User: The target is the Holliday junction nuclease RuvC from an unclassified Candidatus Omnitrophota bacterium, possibly just one domain of it.

Target sequence: MRVLSIDVGLRVCGYVICEVFNSEIKLIKEDQIEPLSSFSLPRKLNYIFEALKRDIKIHKPKILILEKLYSHYRHPTTLGLLAQVRGTVVLLAYQNEMDFIEYSPTRIRKCFLGRGNVKSEQVRKTAENMMGRKFKSSHTADAFSLAVTFWRIKKTEKILKDDFKN

Starting minibinder, 89 residues: SSDEQYAHVQVVDNEGKQYALLLIIRGDKVKAYEIDSVTGEKLTVLSVEKLDDDTIRVILELPSGNILEVILEKDSEGEYEQVGEKIIN

Structure prediction before any mutation:
Amino acid sequence: MRVLSIDVGLRVCGYVICEVFNSEIKLIKEDQIEPLSSFSLPRKLNYIFEALKRDIKIHKPKILILEKLYSHYRHPTTLGLLAQVRGTVVLLAYQNEMDFIEYSPTRIRKCFLGRGNVKSEQVRKTAENMMGRKFKSSHTADAFSLAVTFWRIKKTEKILKDDFKN
Amino acid sequence: SSDEQYAHVQVVDNEGKQYALLLIIRGDKVKAYEIDSVTGEKLTVLSVEKLDDDTIRVILELPSGNILEVILEKDSEGEYEQVGEKIIN
């Protein structure tokens, strides 16, 4: 199963494309999208859209994975802008017949690190140790944590299915 | 809904190698499964115990030989999360 996971942001969107198997996860692409701060909002949205569209056409992921957007840690203006970027990305995924999945921030941290209240620096260190390589940024490592969350949840579902046989 | 809950445990050895477990909690019983083999080496689960309604203790032996105690506690949403780990050998 090939997945696209994205750490959505206004300044930087980190993303990974992974092939997810039962026993392993392979990192196919790791990159980030950095629209210029001088771009208008419509131009930023188009820049992100076109960059992701190119990689979707090349790698043909089947699932888009995002972090749920929660309001109580964000100013209303920032929340609205992030929602517009998310909407652009989700629409692009729909246009390419991709399924859409989202996880809460605490679920991702608990699944990836075992605890929900952890800083991005810990996520990046864990991702780099897991894969034996450097990541481009904390944003791409955060995006990778989404793909690992998907992988581990699928493994959990299989374990539960087999456990019912006992 | 269900009496069934899940928790993920992640631990790192002295060399930076990672291991991941799934805990399945059904009432007072807890089962542990190793779910991540990216490093190729496996840990040994020595014990898994629900100490009370809110607390789980896991004792692990890493391939390095270190024995870890990992504590999980329920958070404000009633889900178990890893809150501490220490070497006990």

Where does the binder sit?

Reply: Its strands lie against target helices carrying K110 to L113, T126 to M130 and W151 to D163, and against the loop from G114 to N117. The site mixes nonpolar patches with charged side chains, mostly basic. None of these binders has been made or tested, so all structures and outcomes are predictions.

User: Binder H8, on strand 1, touches target C111 and hydrogen-bonds to T156. Is predicted binding preserved in the H8I variant?

Reply: No, it's predicted to be greatly reduced, and no reliable bound arrangement emerges. Isoleucine lacks histidine's flat ring and polar nitrogens, and either loss could matter.

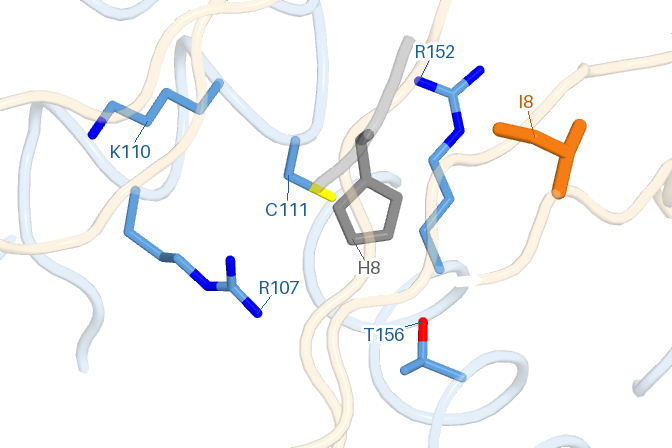
H8I near target C111 and T156, with the old side chain gray, the new one orange and target residues blue. Only one of the repeated predictions is pictured each time, with dashes for its possible hydrogen bonds; only those that persist from model to model count as bonds in the text.

User: Binder Y6 on strand 1 touches target T156 and L160. On strand 3, K31 pairs with target D163, while D36 touches target W151 and pairs with R152. Assume Y6P, K31R and D36T are introduced. Is binding predicted to drop?

Reply: Yes, it's predicted to drop. P6 only grazes target T156, and neither R31 nor binder R26 pairs with D163. T36 still touches target W151 but replaces the R152 salt bridge with a hydrogen bond. Lost charge pairs and a strand-distorting proline are plausible causes, though they can't be separated.

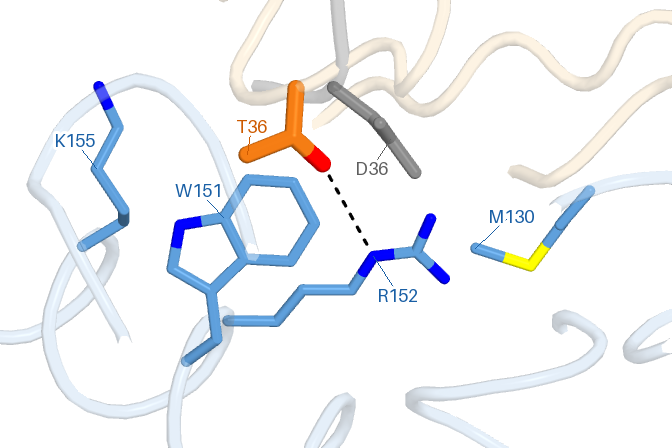
D36T beside target W151, R152 and K155.

User: Back at binder H8, against target C111 and T156, rate H8Q as positive, negative or null for predicted affinity.

Reply: Negative, most likely. The candidate's placement is uncertain. Glutamine can form hydrogen bonds, so polarity alone seems insufficient here.

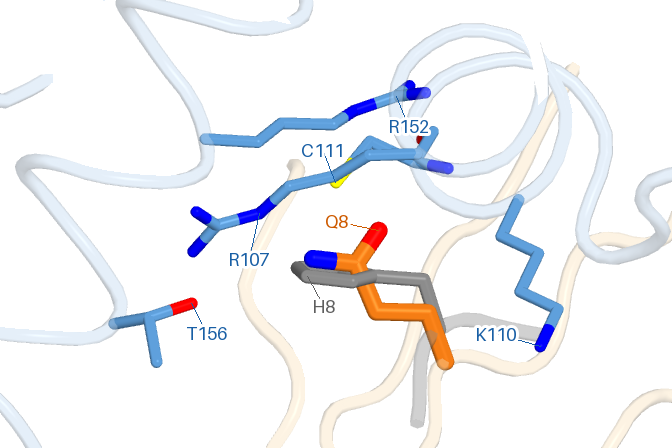
H8Q near target K110, C111 and T156.

User: How should H8E, at the same position, be ranked against the current lead?

Reply: Far below the lead, still the starting design, in predicted binding. No dependable complex appears. Glutamate lacks the ring too, and may pay a penalty for partly burying its charge.

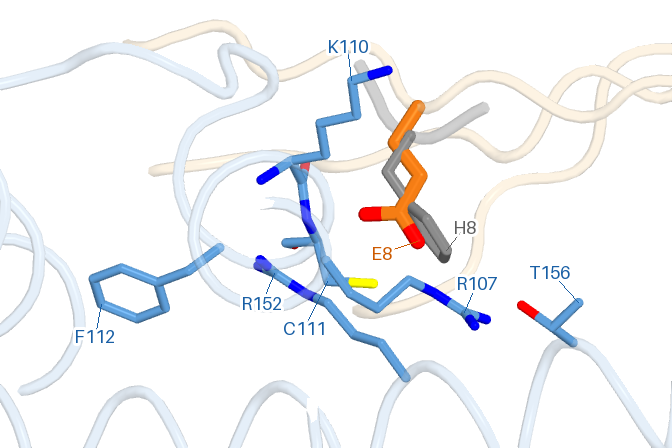
H8E near target C111, R152 and T156.

User: Binder I35, on strand 3, rests against target R152. Is binding preserved with I35L?

Reply: No, it's predicted to fall sharply, with no settled docking position. Leucine is the same size but branches farther from the backbone, which may suit both the strand and the fit against arginine less well.

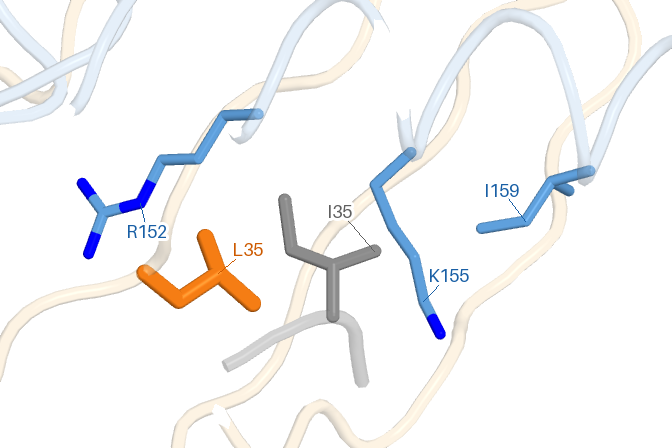
I35L beside target R152, K155 and I159.

User: Binder L22, on strand 2, contacts target T156 and I159. Assuming L22F is introduced, is binding predicted to drop?

Reply: No, it's predicted to rise. F22 keeps both contacts and reaches target L160, so the larger ring probably covers this nonpolar helix face more fully. Binder H8 gains contact with target K110 while losing its hydrogen bond to T156. This candidate becomes the current lead.

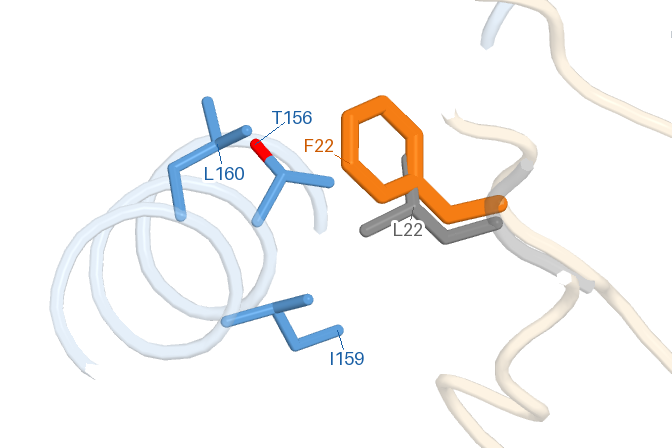
L22F beside target T156, I159 and L160.

User: Binder G40 sits in a loop without lasting target contact. Is G40D positive, negative or null for predicted affinity?

Reply: Strongly negative, most likely. The binder can't be placed reliably, and contacts don't explain why. The loop may need backbone angles that only glycine adopts easily.

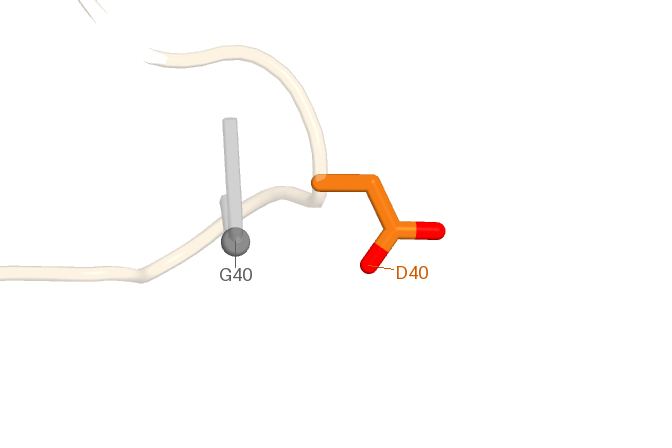
G40D, with no target residue close enough to draw.

User: Binder H8 now lies against target K110 and C111. How does H8M rank against the current lead?

Reply: Far below it in predicted binding, with no convincing complex. Since the lead already lacks the hydrogen bond to target T156, histidine's shape may be what all four replacements miss.

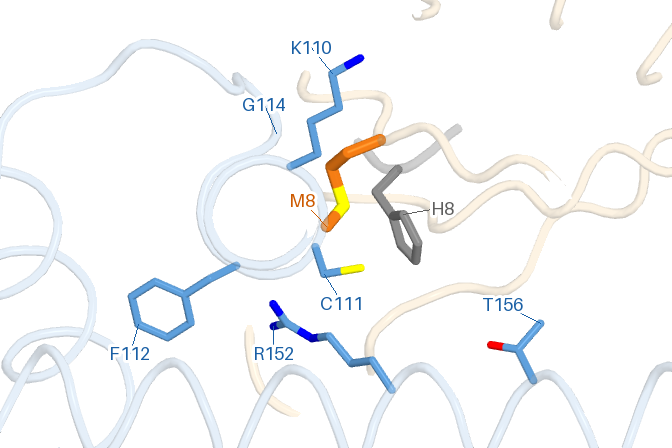
H8M near target K110, C111 and F112.

User: On binder strand 2, Q18 touches target M130, A20 grazes target R152, and F22 covers target T156, I159 and L160. Is binding preserved with Q18Y, A20T and F22L together?

Reply: No, it's predicted to be much weaker, and the placement is unresolved. Giving up the F22 ring plausibly contributes, and threonine might crowd target R152, but no single change can be blamed.

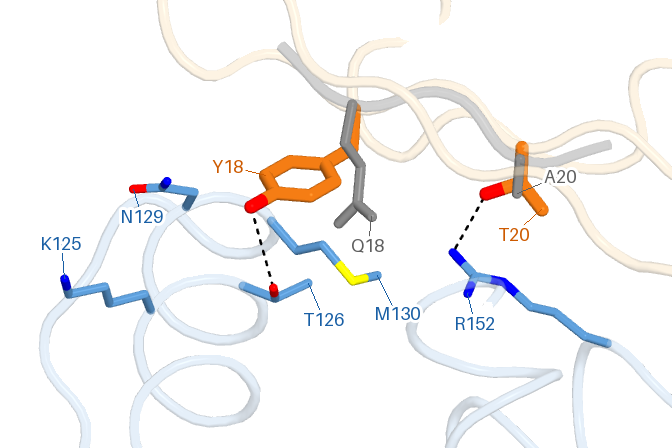
Q18Y and A20T near target N129, M130 and R152.

User: Binder D36 touches target W151 and pairs with R152. Binder Y19 on strand 2 and K86 on strand 7 make no stable target contact. Assume Y19L, D36V and K86R are introduced. Is binding predicted to drop?

Reply: Yes, a drop is predicted. V36 only brushes target W151, binder I35 loses its contacts, and L19 and R86 add none. Losing the acid beside target R152 is a likely cause, though it isn't isolated.

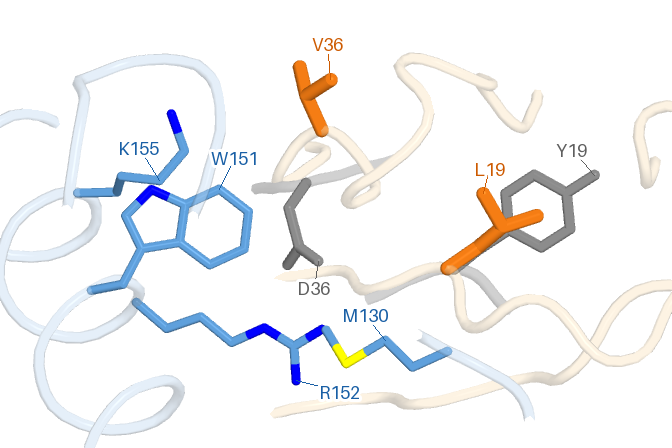
D36V and Y19L, shown with target W151, R152 and K155.

User: Binder Q18 touches target M130. Rate Q18Y alone as positive, negative or null for predicted affinity.

Reply: Positive, most likely. Y18 stays against target M130, and an aromatic face probably suits methionine better than an amide does. Hydrogen bonds also appear from binder Q10 to target R152 and from the binder's G16 backbone to target N129. Q18Y joins L22F in the current lead, showing that a losing combination can hide a useful change.

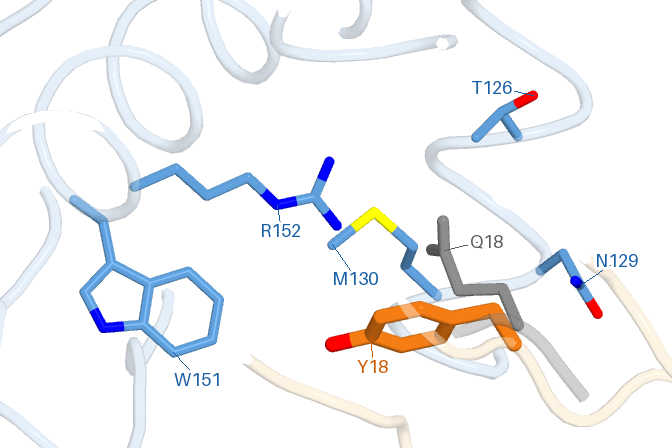
Q18Y near target T126, N129 and M130.

User: Binder V11, on strand 1, has no persistent target contact. Where does V11M rank against the current lead?

Reply: Far below it in predicted binding. M11 doesn't engage the target either, and the new hydrogen bonds from binder Q10 and G16 vanish as Q10 meets target L113 and Y18 meets target R152. The effect seems indirect, perhaps through altered packing within the binder.

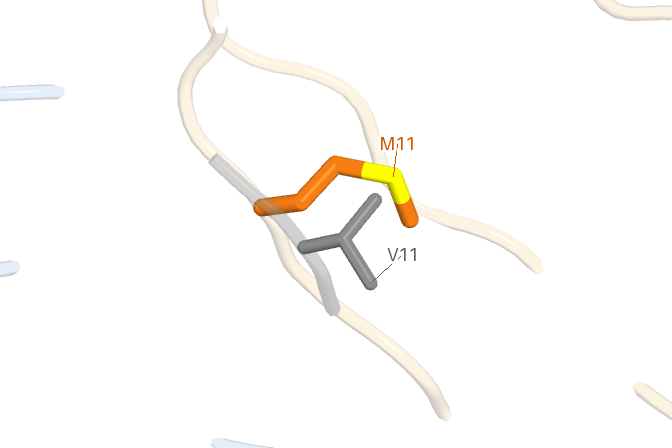
V11M, with no target residue within drawing range.

User: Binder Q10, on strand 1, hydrogen-bonds to target R152, V11 has no regular target partner, and loop residue V38 grazes target M130. Is binding preserved with Q10L, V11M and V38S?

Reply: Preserved and improved, the prediction says. L10 nestles against target L113, while M11 and S38 make no lasting target contact. The nonpolar pairing of leucines is a plausible reason, but its share isn't isolated. All three changes enter the current lead, including V11M, which is unfavorable alone.

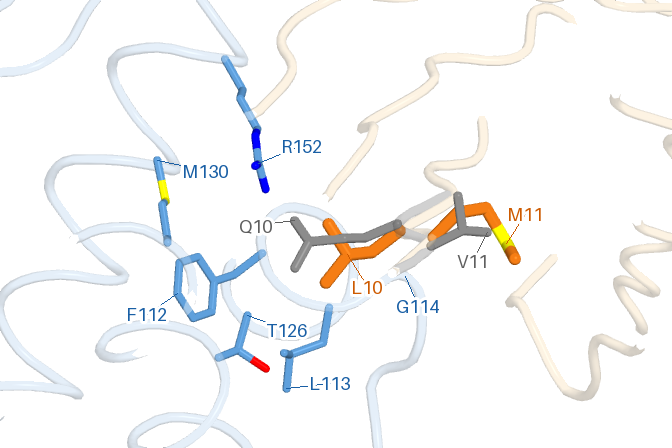
Q10L and V11M, shown with target F112, L113 and R152.

User: Binder S37, on strand 3, holds no steady contact with the target. Assume S37E is introduced. Is binding predicted to drop?

Reply: Yes, it's predicted to drop steeply, leaving no trustworthy complex. Contacts offer no explanation, though a longer, charged side chain might disturb the adjoining loop.

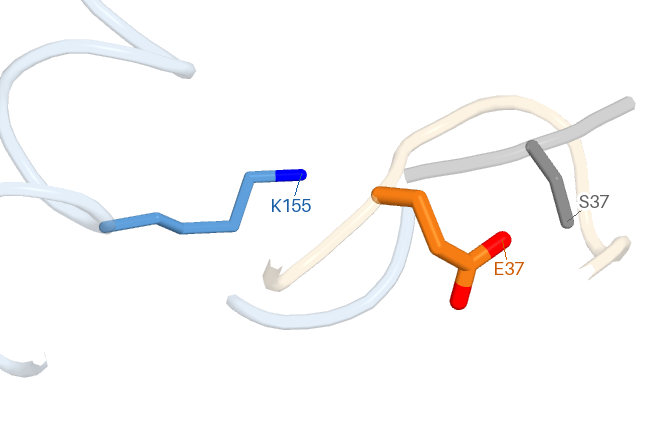
S37E near target K155.

User: Binder G40 is in that loop, away from the target. On this lead, is G40D positive, negative or null for predicted affinity?

Reply: Strongly negative, most likely, again without a clear placement. The same result in two backgrounds supports a structural role for glycine.

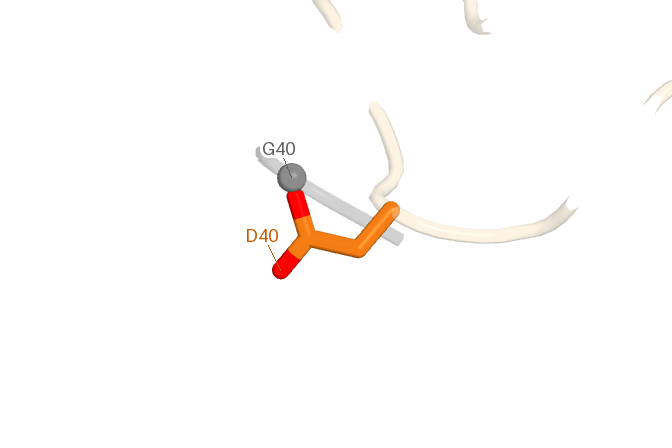
G40D, with no target residue near enough to show.

User: Binder D75, on strand 6, forms a salt bridge with target K110. How should D75W be ranked against the current lead?

Reply: Far below it in predicted binding. W75 touches target K110 but can't pair with its charge. The binder shifts, losing polar links to target N129, K155 and D163, which suggests that the lost bridge or added bulk unsettles the wider interface.

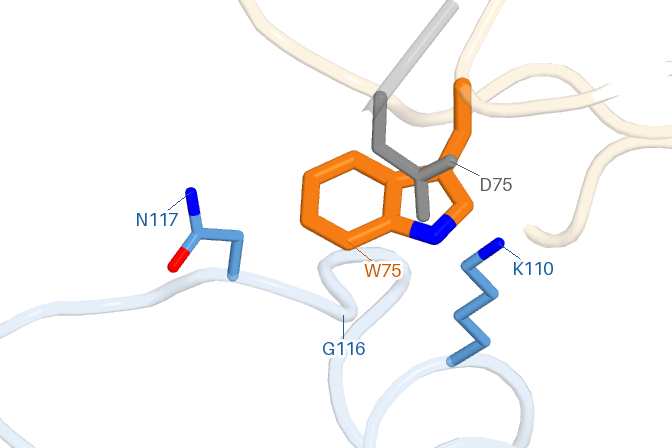
D75W near target K110, G116 and N117.

User: Binder F22 covers target T156, I159 and L160. Is binding preserved in the F22I variant?

Reply: No, it's predicted to be greatly reduced, with no well-defined complex. Being nonpolar is apparently not enough, as isoleucine, like leucine, lacks the ring's reach.

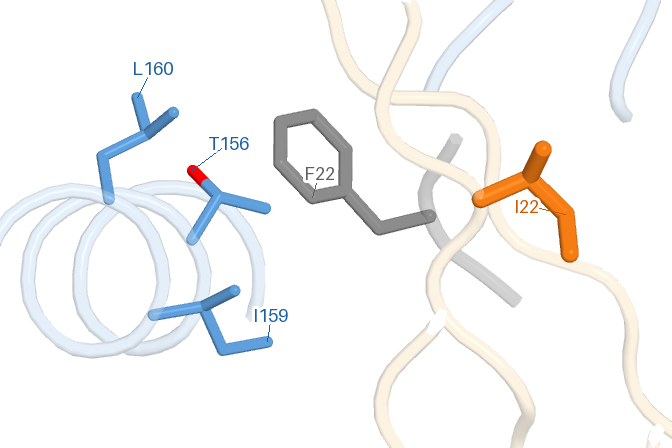
F22I beside target T156, I159 and L160.

User: Binder Q82, on strand 7, touches target G114, and its backbone hydrogen-bonds to G114 and R115. Assuming Q82V is introduced, is binding predicted to drop?

Reply: Yes, a large drop is predicted. V82 bonds backbone to backbone with target R115 and touches G116, but the G114 contacts are gone. Valine's branching may alter how the strand lines up with this loop, so side chains can matter even where the backbone makes the bonds.

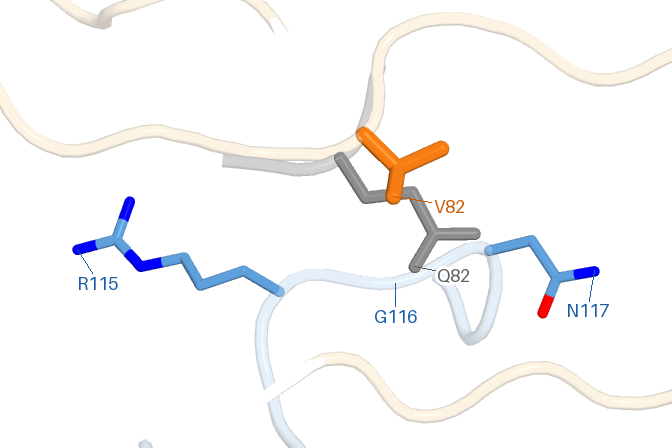
Q82V beside target R115, G116 and N117.

User: Which design is best overall?

Reply: The one carrying Q10L, V11M, Q18Y, L22F and V38S. It is predicted to bind far better than the start, and its interface is modelled with confidence.

Final sequence: SSDEQYAHVLMVDNEGKYYALFLIIRGDKVKAYEIDSSTGEKLTVLSVEKLDDDTIRVILELPSGNILEVILEKDSEGEYEQVGEKIIN

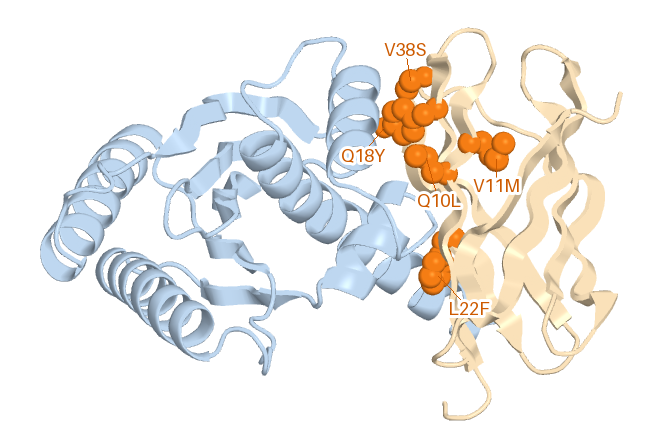
The final complex, with the target pale blue, the binder pale orange and side chains that differ from the start as orange spheres.

User: What does this target want from a binder?

Reply: The predictions favor aromatic rings on its nonpolar patches: binder F22 over target T156, I159 and L160, and binder Y18 against target M130. Binder L10 on target L113 fits that nonpolar theme, though its support comes from a combined change. Histidine is preferred at binder position 8, against target K110 and C111, and isoleucine at 35, against target R152.

Around these, the predictions favor complementary charges. Binder D36 pairs with target R152 and K155, binder D75 and E79 with target K110, binder E85 with target R115, and binder R26 and K31 with target D163. Binder Q82 holds the target's G114 and R115 through backbone hydrogen bonds.

They argue against removing the acids at binder positions 36 and 75, shrinking the ring at 22, or putting valine at 82. They also favor keeping binder S37 and G40, where an acidic replacement sharply lowers predicted binding even though neither residue steadily touches the target.